Researcher: The site on this Aeropyrum phospholipase A2/esterase is mostly helical and mixes greasy side chains with charged ones. How can a minibinder cover such a surface and repay the cost of stripping away its water?

The target sequence is: MGVNEAYEALLRACGDGDFEECRSGYQRFLEEACREAGTCPKRRSSGAGRGKYVWVESIIRSGVPDGRSRLILYVISRYLVNVKGLEPGEAEAVIDEFLRVCCEKHGNCRKIYKSWIRNVLRRVREGGWRPWTLERIRSEDPELYRIIEPIVSAGGG

The 63-residue starting binder is: QKKKKFYFEIELNGKTPKGEEYEQTILASKIEKDGKTYLRLLTINRFLKSGDSYYDYKDFEIN

Computed backbone of the complex, before any changes:
């Protein structure tokens, strides 16, 4: 069965509202898509793959104990939208997971409003803004640099 | 127009071949780019022991 045929079957299975059929159809579709693409989700694989931005992927993966809003505004939103090419809604889902990691691993559970995140993503997309470099963070926000340095160093870039 | 951000969303549990447990969220959406339509599967994997989260996506042309 080809990927297009599996996709059509998935749409029918999910369109009928039966969760088990939809879940089974998704599993089959994922198997076909991975086989034809030659790649599947890996347990440690980054979606970025660009060496220049490995430090950003490390931050997203591991979370931070402080500086979440500044990282979202200066780095993460811009990377996801303008480098990775995610739509704002997709980038929002990744940012939500980053915040969950910050809470669960680092205890930083203070709320950041979804409306603020959505507004940042919209502005970043409209402006075409590029992520700050590590050097710019070091020079313009040395406290933030201090927070992320252990994560960036441990991830090896 | 009033459409959901994602066509569907599925949450699964899994293990790597080495037995590491993870939760996976899969978001499927329709992407239109350069006159072509794609199914995008965005996956978000959260590894339960480390707490790390990985994401990736793939676009599959459908017309």
């Amino acid at each position: 069965m080809g990927v297009n045929e599996a996709y059509e079957a998935l749409l029918r299975a999910c369109g009928d509202g039966d969760f088990e059929e939809c879940r089974s159809g998704y599993q089959r579709f994922l198997e076909e898509a991975c086989r034809e693409a030659g790649t599947c989700p890996k347990r440690r694989s980054s979606g970025a793959g660009r060496g220049k931005y490995v430090w950003v992927e490390s931050i997203i993966r591991s979370g931070v104990p402080d500086g979440r809003s500044r990282l979202i505004l200066y780095v993460i939103s811009r990377y996801l939208v303008n480098v990775k090419g995610l739509e704002p809604g997709e980038a929002e889902a990744v940012i939500d997971e980053f915040l969950r990691v910050c809470c669960e691993k680092h205890g930083n559970c203070r709320k950041i409003y979804k409306s603020w995140i959505r507004n940042v993503l919209r502005r970043v997309r409209e402006g075409g803004w590029r992520p700050w470099t590590l050097e710019r963070i070091r020079s313009e926000d040395p406290e933030l640099y201090r927070i992320i340095e252990p994560i960036v160093s441990a991830g090896g870039g | 127009q009033k459409k959901k951000k994602f066509y569907f969303e599925i949450e699964l549990n899994g293990k790597t071949p080495k037995g590491e447990e993870y939760e996976q969220t899969i978001l499927a959406s329709k992407i239109e780019k350069d006159g072509k339509t794609y199914l995008r599967l965005l996956t978000i994997n959260r590894f339960l022991k480390s707490g790390d989260s990985y994401y990736d996506y793939k676009d599959f042309e459908i017309n």

Modeller: Every structure and binding effect here is a computed prediction, not a laboratory measurement. Each mutant is compared with the template, the best design so far, and replaces it only if it fares better.

Researcher: Take K5R in a binder loop with R40F in strand 3. The starting binder has no reliable pose, so neither residue has known contacts. Which word fits this mutant's binding, stronger or weaker?

Modeller: Weaker, by prediction. It has no reliable pose either, so contacts cannot explain the result, and both substitutions are dropped.

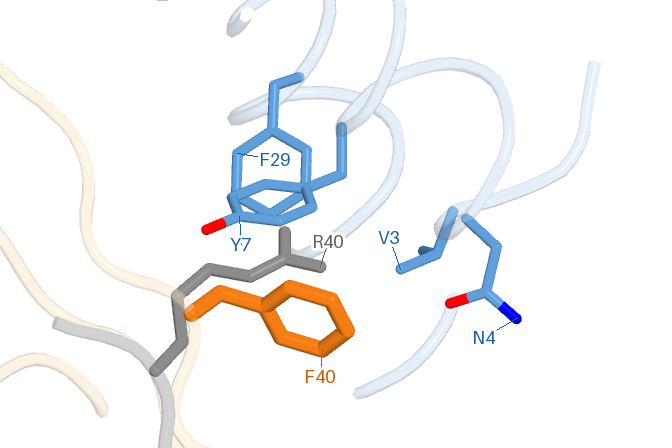
R40F is overlaid near target V3, N4, Y7 and F29, with the old side chain gray, the new one orange and target residues blue. These views use one predicted model apiece and draw its polar contacts as dashes; the text follows the consensus of the predictions, so the two can differ.

Researcher: E11K reverses a charge in strand 1, again with no known contacts. Does it make the association less stable?

Modeller: No, the association is predicted to become more stable, and E11K enters the template. A pose now emerges, yet binder K11 makes no lasting target contact. The effect may be indirect, through overall charge or the binder's fold.

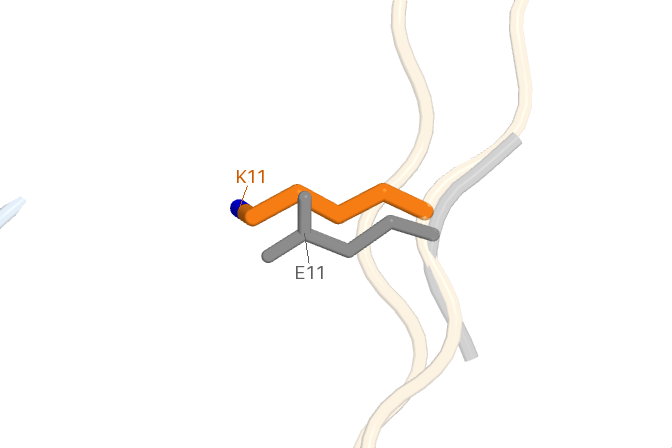
E11K is shown with no target residue close enough to draw.

Researcher: Next is I26W with Y57Q. Binder I26, in strand 2, rests against target Y26 and L30. Binder Y57, in strand 4, lies on target L86 and hydrogen-bonds to the K84 backbone. Is this a weaker binder?

Modeller: Yes, far weaker in the prediction, with no dependable pose. Tryptophan may crowd the site and glutamine may give up useful ring packing, but the effects cannot be separated.

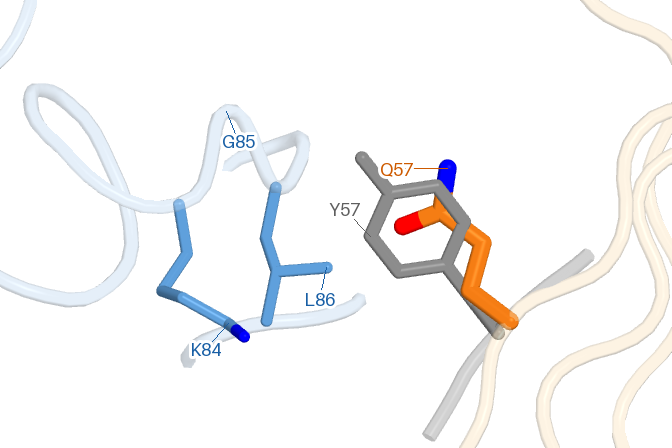
Y57Q is overlaid beside target K84, G85 and L86.

Researcher: S50Q and I62A both change loops. Binder S50 grazes target R43 and K105, while I62 has no steady partner. Would this mutant bind more weakly than the template, or more strongly?

Modeller: More weakly, the prediction suggests. Binder Q50 lies against target R43, and A62 brushes target N4. The pose shifts: binder D52 gains a salt bridge to target R43, while binder K5 loses its own to target E92. With that much rearrangement, the cause is unclear.

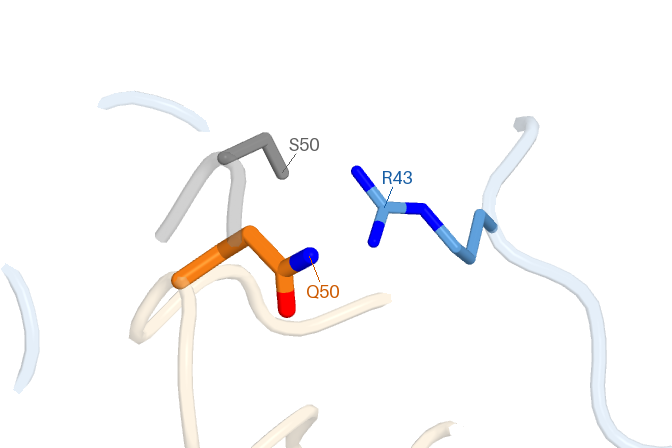
S50Q is shown beside target R43.

Researcher: In strand 4, binder S53 makes a backbone-to-backbone hydrogen bond with target R61 and sits against target E97. Is binding preserved, improved or reduced following S53D?

Modeller: Greatly reduced in the model, and the pose becomes uncertain. Aspartate would put a negative charge beside target E97, so repulsion is a likely reason.

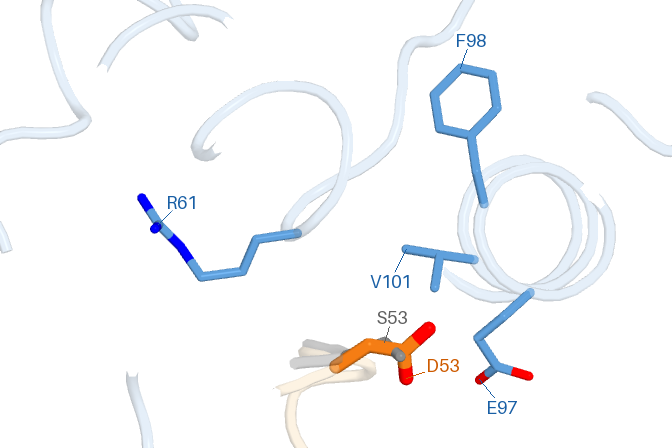
S53D is overlaid among target R61, E97, F98 and V101.

Researcher: Y22F and S29K come together in strand 2. Binder Y22 contacts target P41, and S29 hydrogen-bonds to target E90. Stronger or weaker?

Modeller: Much weaker, as computed, with no trustworthy pose. Lysine looks complementary to glutamate, but it may be too long to replace a serine's close hydrogen bond. The hydroxyl removed by Y22F could matter too.

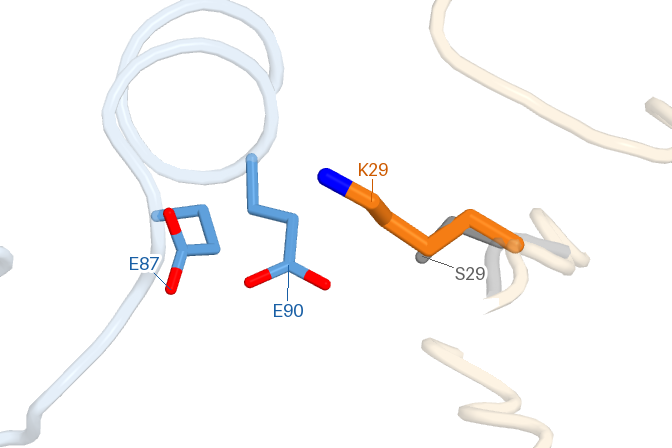
S29K is overlaid near target E87 and E90.

Researcher: Q1D changes the binder's first residue, and Y7L changes strand 1. Neither old side chain touches the target consistently. Does the pair destabilize the association?

Modeller: No, it is predicted to stabilize it, and both join the template. Binder D1 has no steady contact in this model, L7 only skims target Y7, and binder K5 loses its contacts with target G89, E92 and R118. Leaving the like-charged R118 could help, but K5 does that in the S50Q and I62A mutant too, so the contacts leave the gain unexplained.

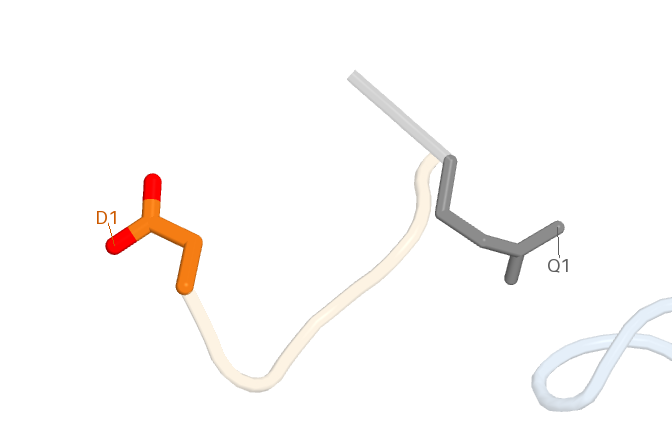
Q1D is overlaid with no target residue close enough to draw.

Researcher: Binder Y55, in strand 4, nestles among target E57, I60, L80, K84 and V94. It hydrogen-bonds to E57 and, through its backbone, to target S45. Does Y55V make a weaker binder?

Modeller: Yes, a far weaker one by prediction, with no settled pose. Valine is hydrophobic, but it probably lacks the reach to fill this pocket, and it has no hydroxyl to offer target E57.

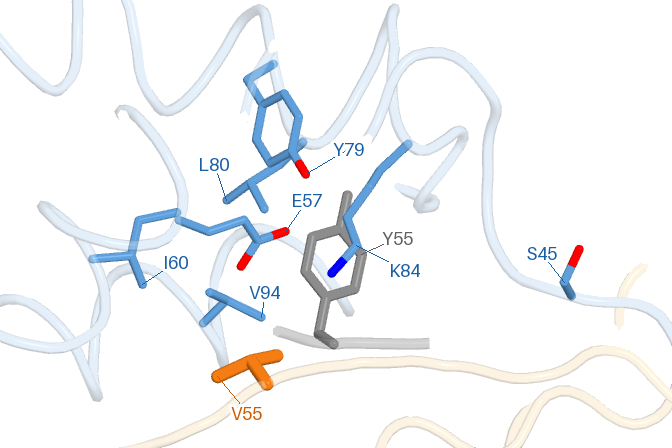
Y55V is shown among target E57, I60, L80, K84 and V94.

Researcher: Y55E replaces that same tyrosine, together with Y22F at the contact with target P41. Weaker than the template, or stronger?

Modeller: Most likely much weaker, and again no pose is reliably predicted. Glutamate would bring charge into a largely greasy pocket beside target E57. That fits a need for the tyrosine, although Y22F prevents a clean attribution.

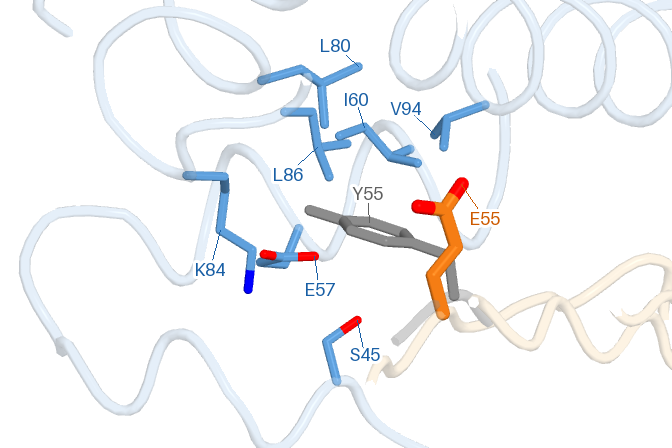
Y55E is overlaid among target E57, I60, L80, K84 and V94.

Researcher: Binder L39, in strand 3, leans on target Y7. Does L39Q preserve, improve or reduce binding?

Modeller: It reduces predicted binding. Q39 keeps no steady contact, though binder F8 picks up target Y26 and binder K3 approaches the like-charged target R118. A polar amide is probably a poorer partner than leucine for the aromatic ring of target Y7.

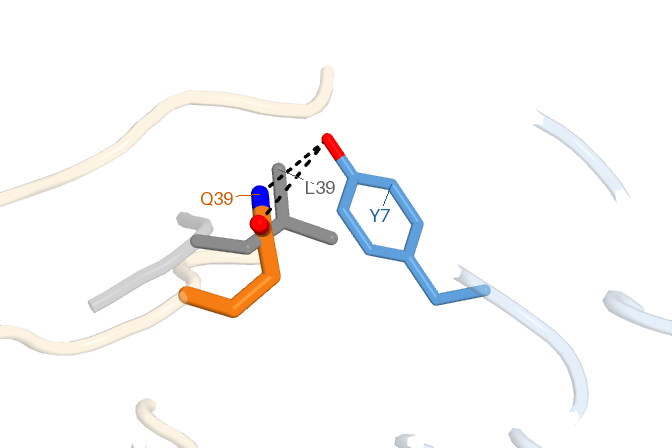
L39Q is shown beside target Y7.

Researcher: Now I10L with S50G. Binder I10, in strand 1, meets target C14, C22 and Y26, while S50 lightly touches target R43 and K105. Is stronger or weaker the word?

Modeller: Weaker, in the calculation. Binder L10 keeps only target Y26, and G50 just reaches target K105. Gains elsewhere, including binder F8 against target F29, do not compensate. Thinner packing or a floppier glycine loop could be responsible.

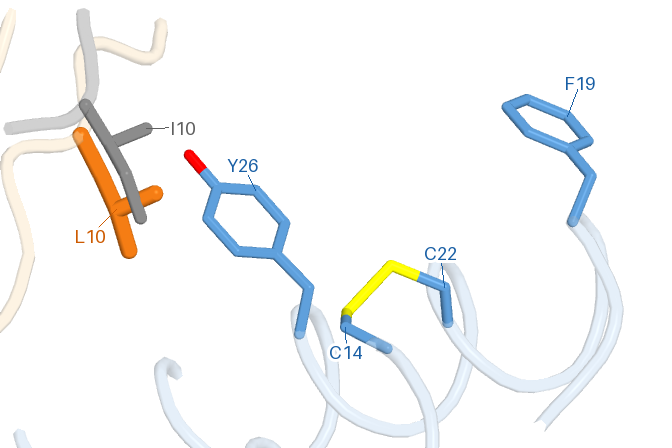
I10L is shown near target C14, F19, C22 and Y26.

Researcher: F6L is paired with K58I. Binder F6, in a loop, lies against target E90, and K58, in strand 4, grazes target T39. Does the association become less stable?

Modeller: Yes, much less stable in the model. Neither new side chain holds a target contact, and binder S53 stops packing against target E97. Leucine may fall short of the ring's reach, but either substitution could account for the loss.

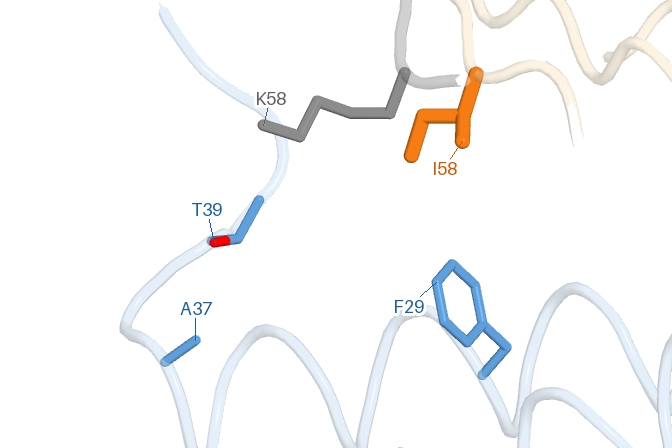
K58I is shown near target F29, A37 and T39.

Researcher: I10L returns, now with I31N in strand 2. Binder I10 sits on target C14, C22 and Y26, and I31 just brushes target E87 and E90. Is this binder weaker?

Modeller: No, it is predicted to be far stronger, and both substitutions enter the template. Binder N31 hydrogen-bonds to target E90, and L10 spreads across target F19, C22, R23 and Y26. Binder L7, F8 and L12 gain packing on target L11, C14 and Y26, respectively. An amide plausibly suits the acidic patch better than isoleucine does. Still, neither substitution appears alone, and I10L's different outcome with S50G suggests that context matters.

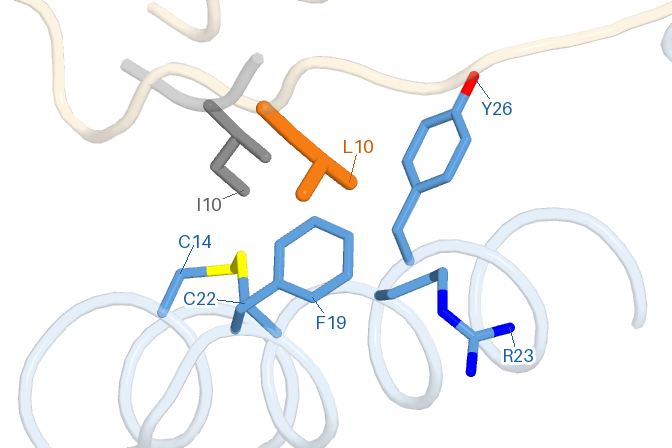
I10L is shown among target C14, F19, C22, R23 and Y26.

Researcher: S29G removes the strand 2 hydroxyl that hydrogen-bonds to target E90. Would it bind more weakly or more strongly than the template?

Modeller: Far more weakly, the prediction indicates. G29 has no steady contact, and binder L7 and F8 lose target L11 and C14, despite new hydrogen bonds from strand 4 to target S45 and S46. The missing hydroxyl and a loosened strand may both contribute. Taken with the S29K mutant, this suggests the position suits a small hydrogen-bond donor.

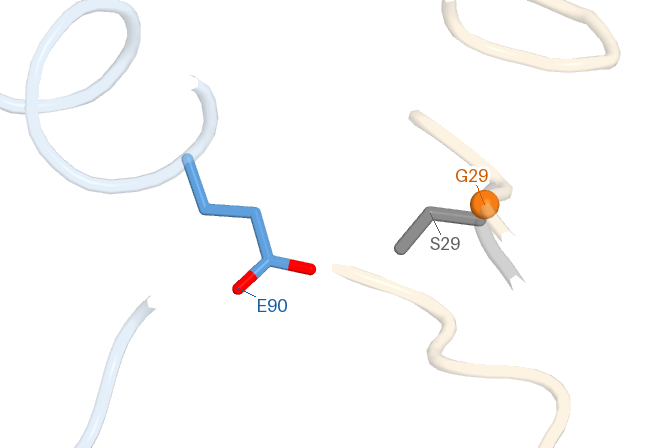
S29G is shown beside target E90.

Researcher: Binder D52, in strand 4, rests on target R61 and forms a salt bridge with target K105. Is binding preserved, improved or reduced with D52E?

Modeller: Roughly preserved, by prediction, so the template keeps aspartate. E52 retains both contacts and adds a hydrogen bond to target S62. The flexible basic side chains probably accommodate either acid, and an extra hydrogen bond need not bring a net gain.

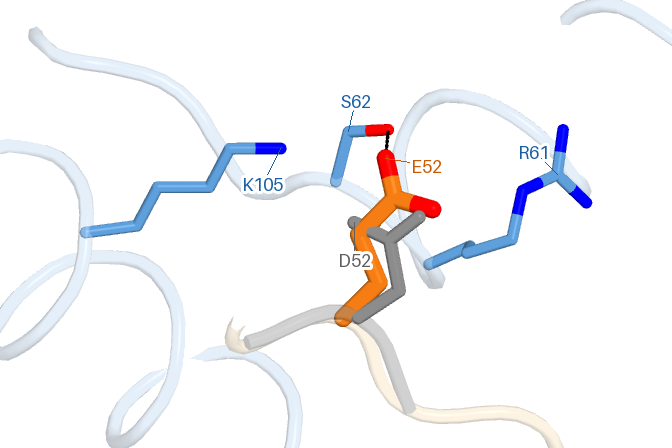
D52E is shown near target R61, S62 and K105.

Researcher: K4M and I62M put methionine in two loops. Binder K4 touches target G89, and I62 now lies on target Y7. Stronger or weaker?

Modeller: Much weaker, as modelled. Binder M4 lies against target E87 and E90, and M62 against target L11. The pose shifts, pulling binder L7 and F8 off target L11 and binder L10 off target F19. That lost packing may outweigh a new salt bridge from binder E20 to target R43, though which substitution drives it is unknown.

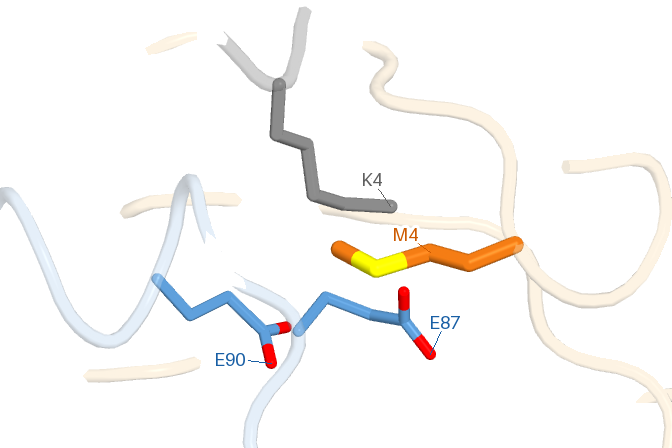
K4M is overlaid near target E87 and E90.

Researcher: Consider S53E with Y55D. Binder S53 pairs with the target R61 backbone and now also hydrogen-bonds to target E97. Binder Y55 fills its pocket by target E57. Is the association less stable?

Modeller: Yes, far less stable in the prediction, with no credible pose. Each new acid would face a target glutamate. Repulsion and lost ring packing fit the earlier mutants at these positions, but their shares are unknown.

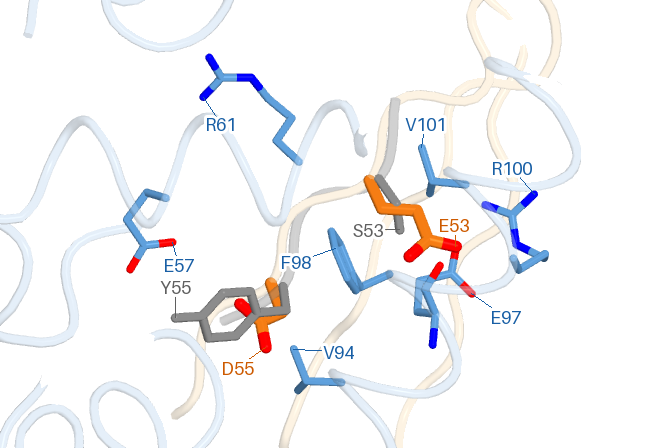
Y55D and S53E are overlaid near target E57, R61, V94 and E97.

Researcher: Y57Q now comes with E61R, also in strand 4. Binder Y57 contacts target L86 and the K84 backbone, while E61 skims target V3. Do they weaken the binder?

Modeller: Yes, greatly, according to the model. Q57 still touches target L86 but loses the hydrogen bond, and binder R61 only skims target V3. Hydrogen bonds from binder R40 to target G85 and binder N63 to target N4 also vanish. Both Y57Q mutants fare poorly, which points toward the tyrosine without isolating it.

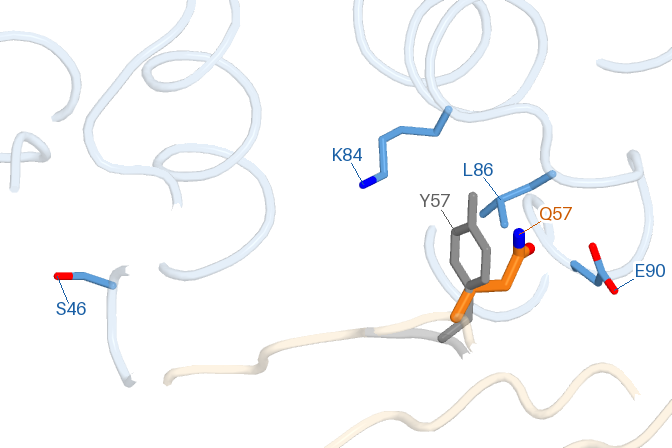
Y57Q is shown near target S46, K84, L86 and E90.

Researcher: D1I is combined with L42G. In this template, binder D1 lies on target R118, hydrogen-bonds to the N119 backbone and forms a salt bridge with R122. Binder L42, in strand 3, covers target E90 and V94. Weaker or stronger?

Modeller: Far weaker, most likely, and the predicted pose becomes unreliable. Isoleucine cannot form the salt bridge, while glycine removes packing and may loosen the strand. Either could suffice.

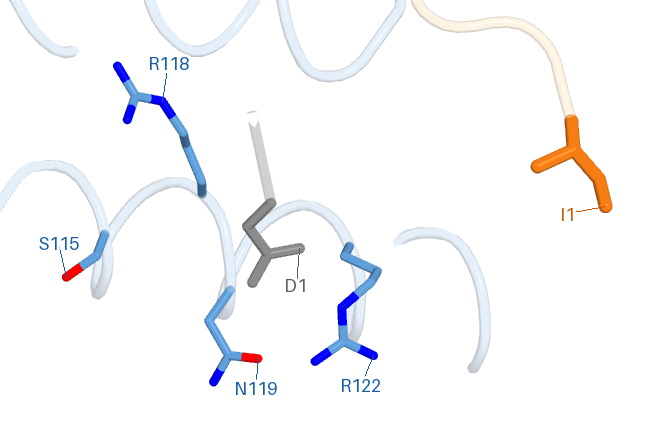
D1I is overlaid near target S115, R118, N119 and R122.

Researcher: Which design comes out best overall?

Modeller: The one carrying Q1D, Y7L, I10L, E11K and I31N. It is predicted to bind far better than the start, with a confidently modelled interface.

Its sequence is: DKKKKFLFELKLNGKTPKGEEYEQTILASKNEKDGKTYLRLLTINRFLKSGDSYYDYKDFEIN

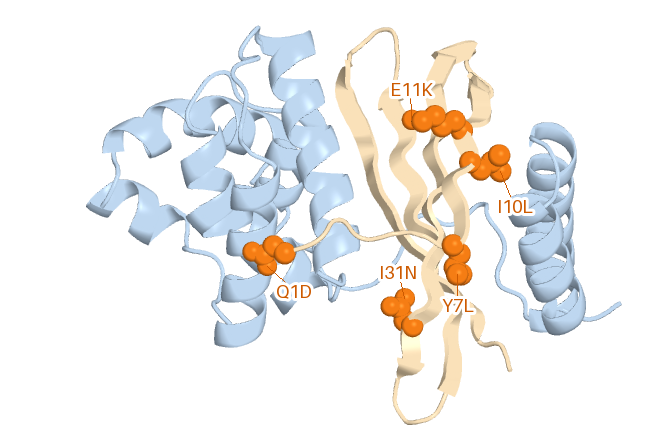
The whole complex shows the target pale blue, the binder pale orange and the side chains changed from the start as orange spheres.

Researcher: What does this target want from a binder?

Modeller: The predictions favor hydrophobic side chains along its greasy helical face: binder L7, F8, L10 and L12 across target L11, C14, F19 and Y26, with binder L39, L41 and F60 around target F29. They favor tyrosine at binder position 55, where a ring can fill the pocket and a hydroxyl can reach target E57, and less certainly at position 57.

Around the target's acids, they favor compact, neutral hydrogen-bond donors: binder S29 and N31 at target E90, and binder S53 at target E97. Binder acids sit well by basic residues, with aspartate or glutamate at position 52 facing target K105, and D1 facing target R122.

They disfavor acids at binder positions 53 and 55, a smaller side chain at 55, glycine at 29 and a polar amide at 39. The single substitutions give the firmest evidence; the other preferences rest on paired changes or modelled contacts.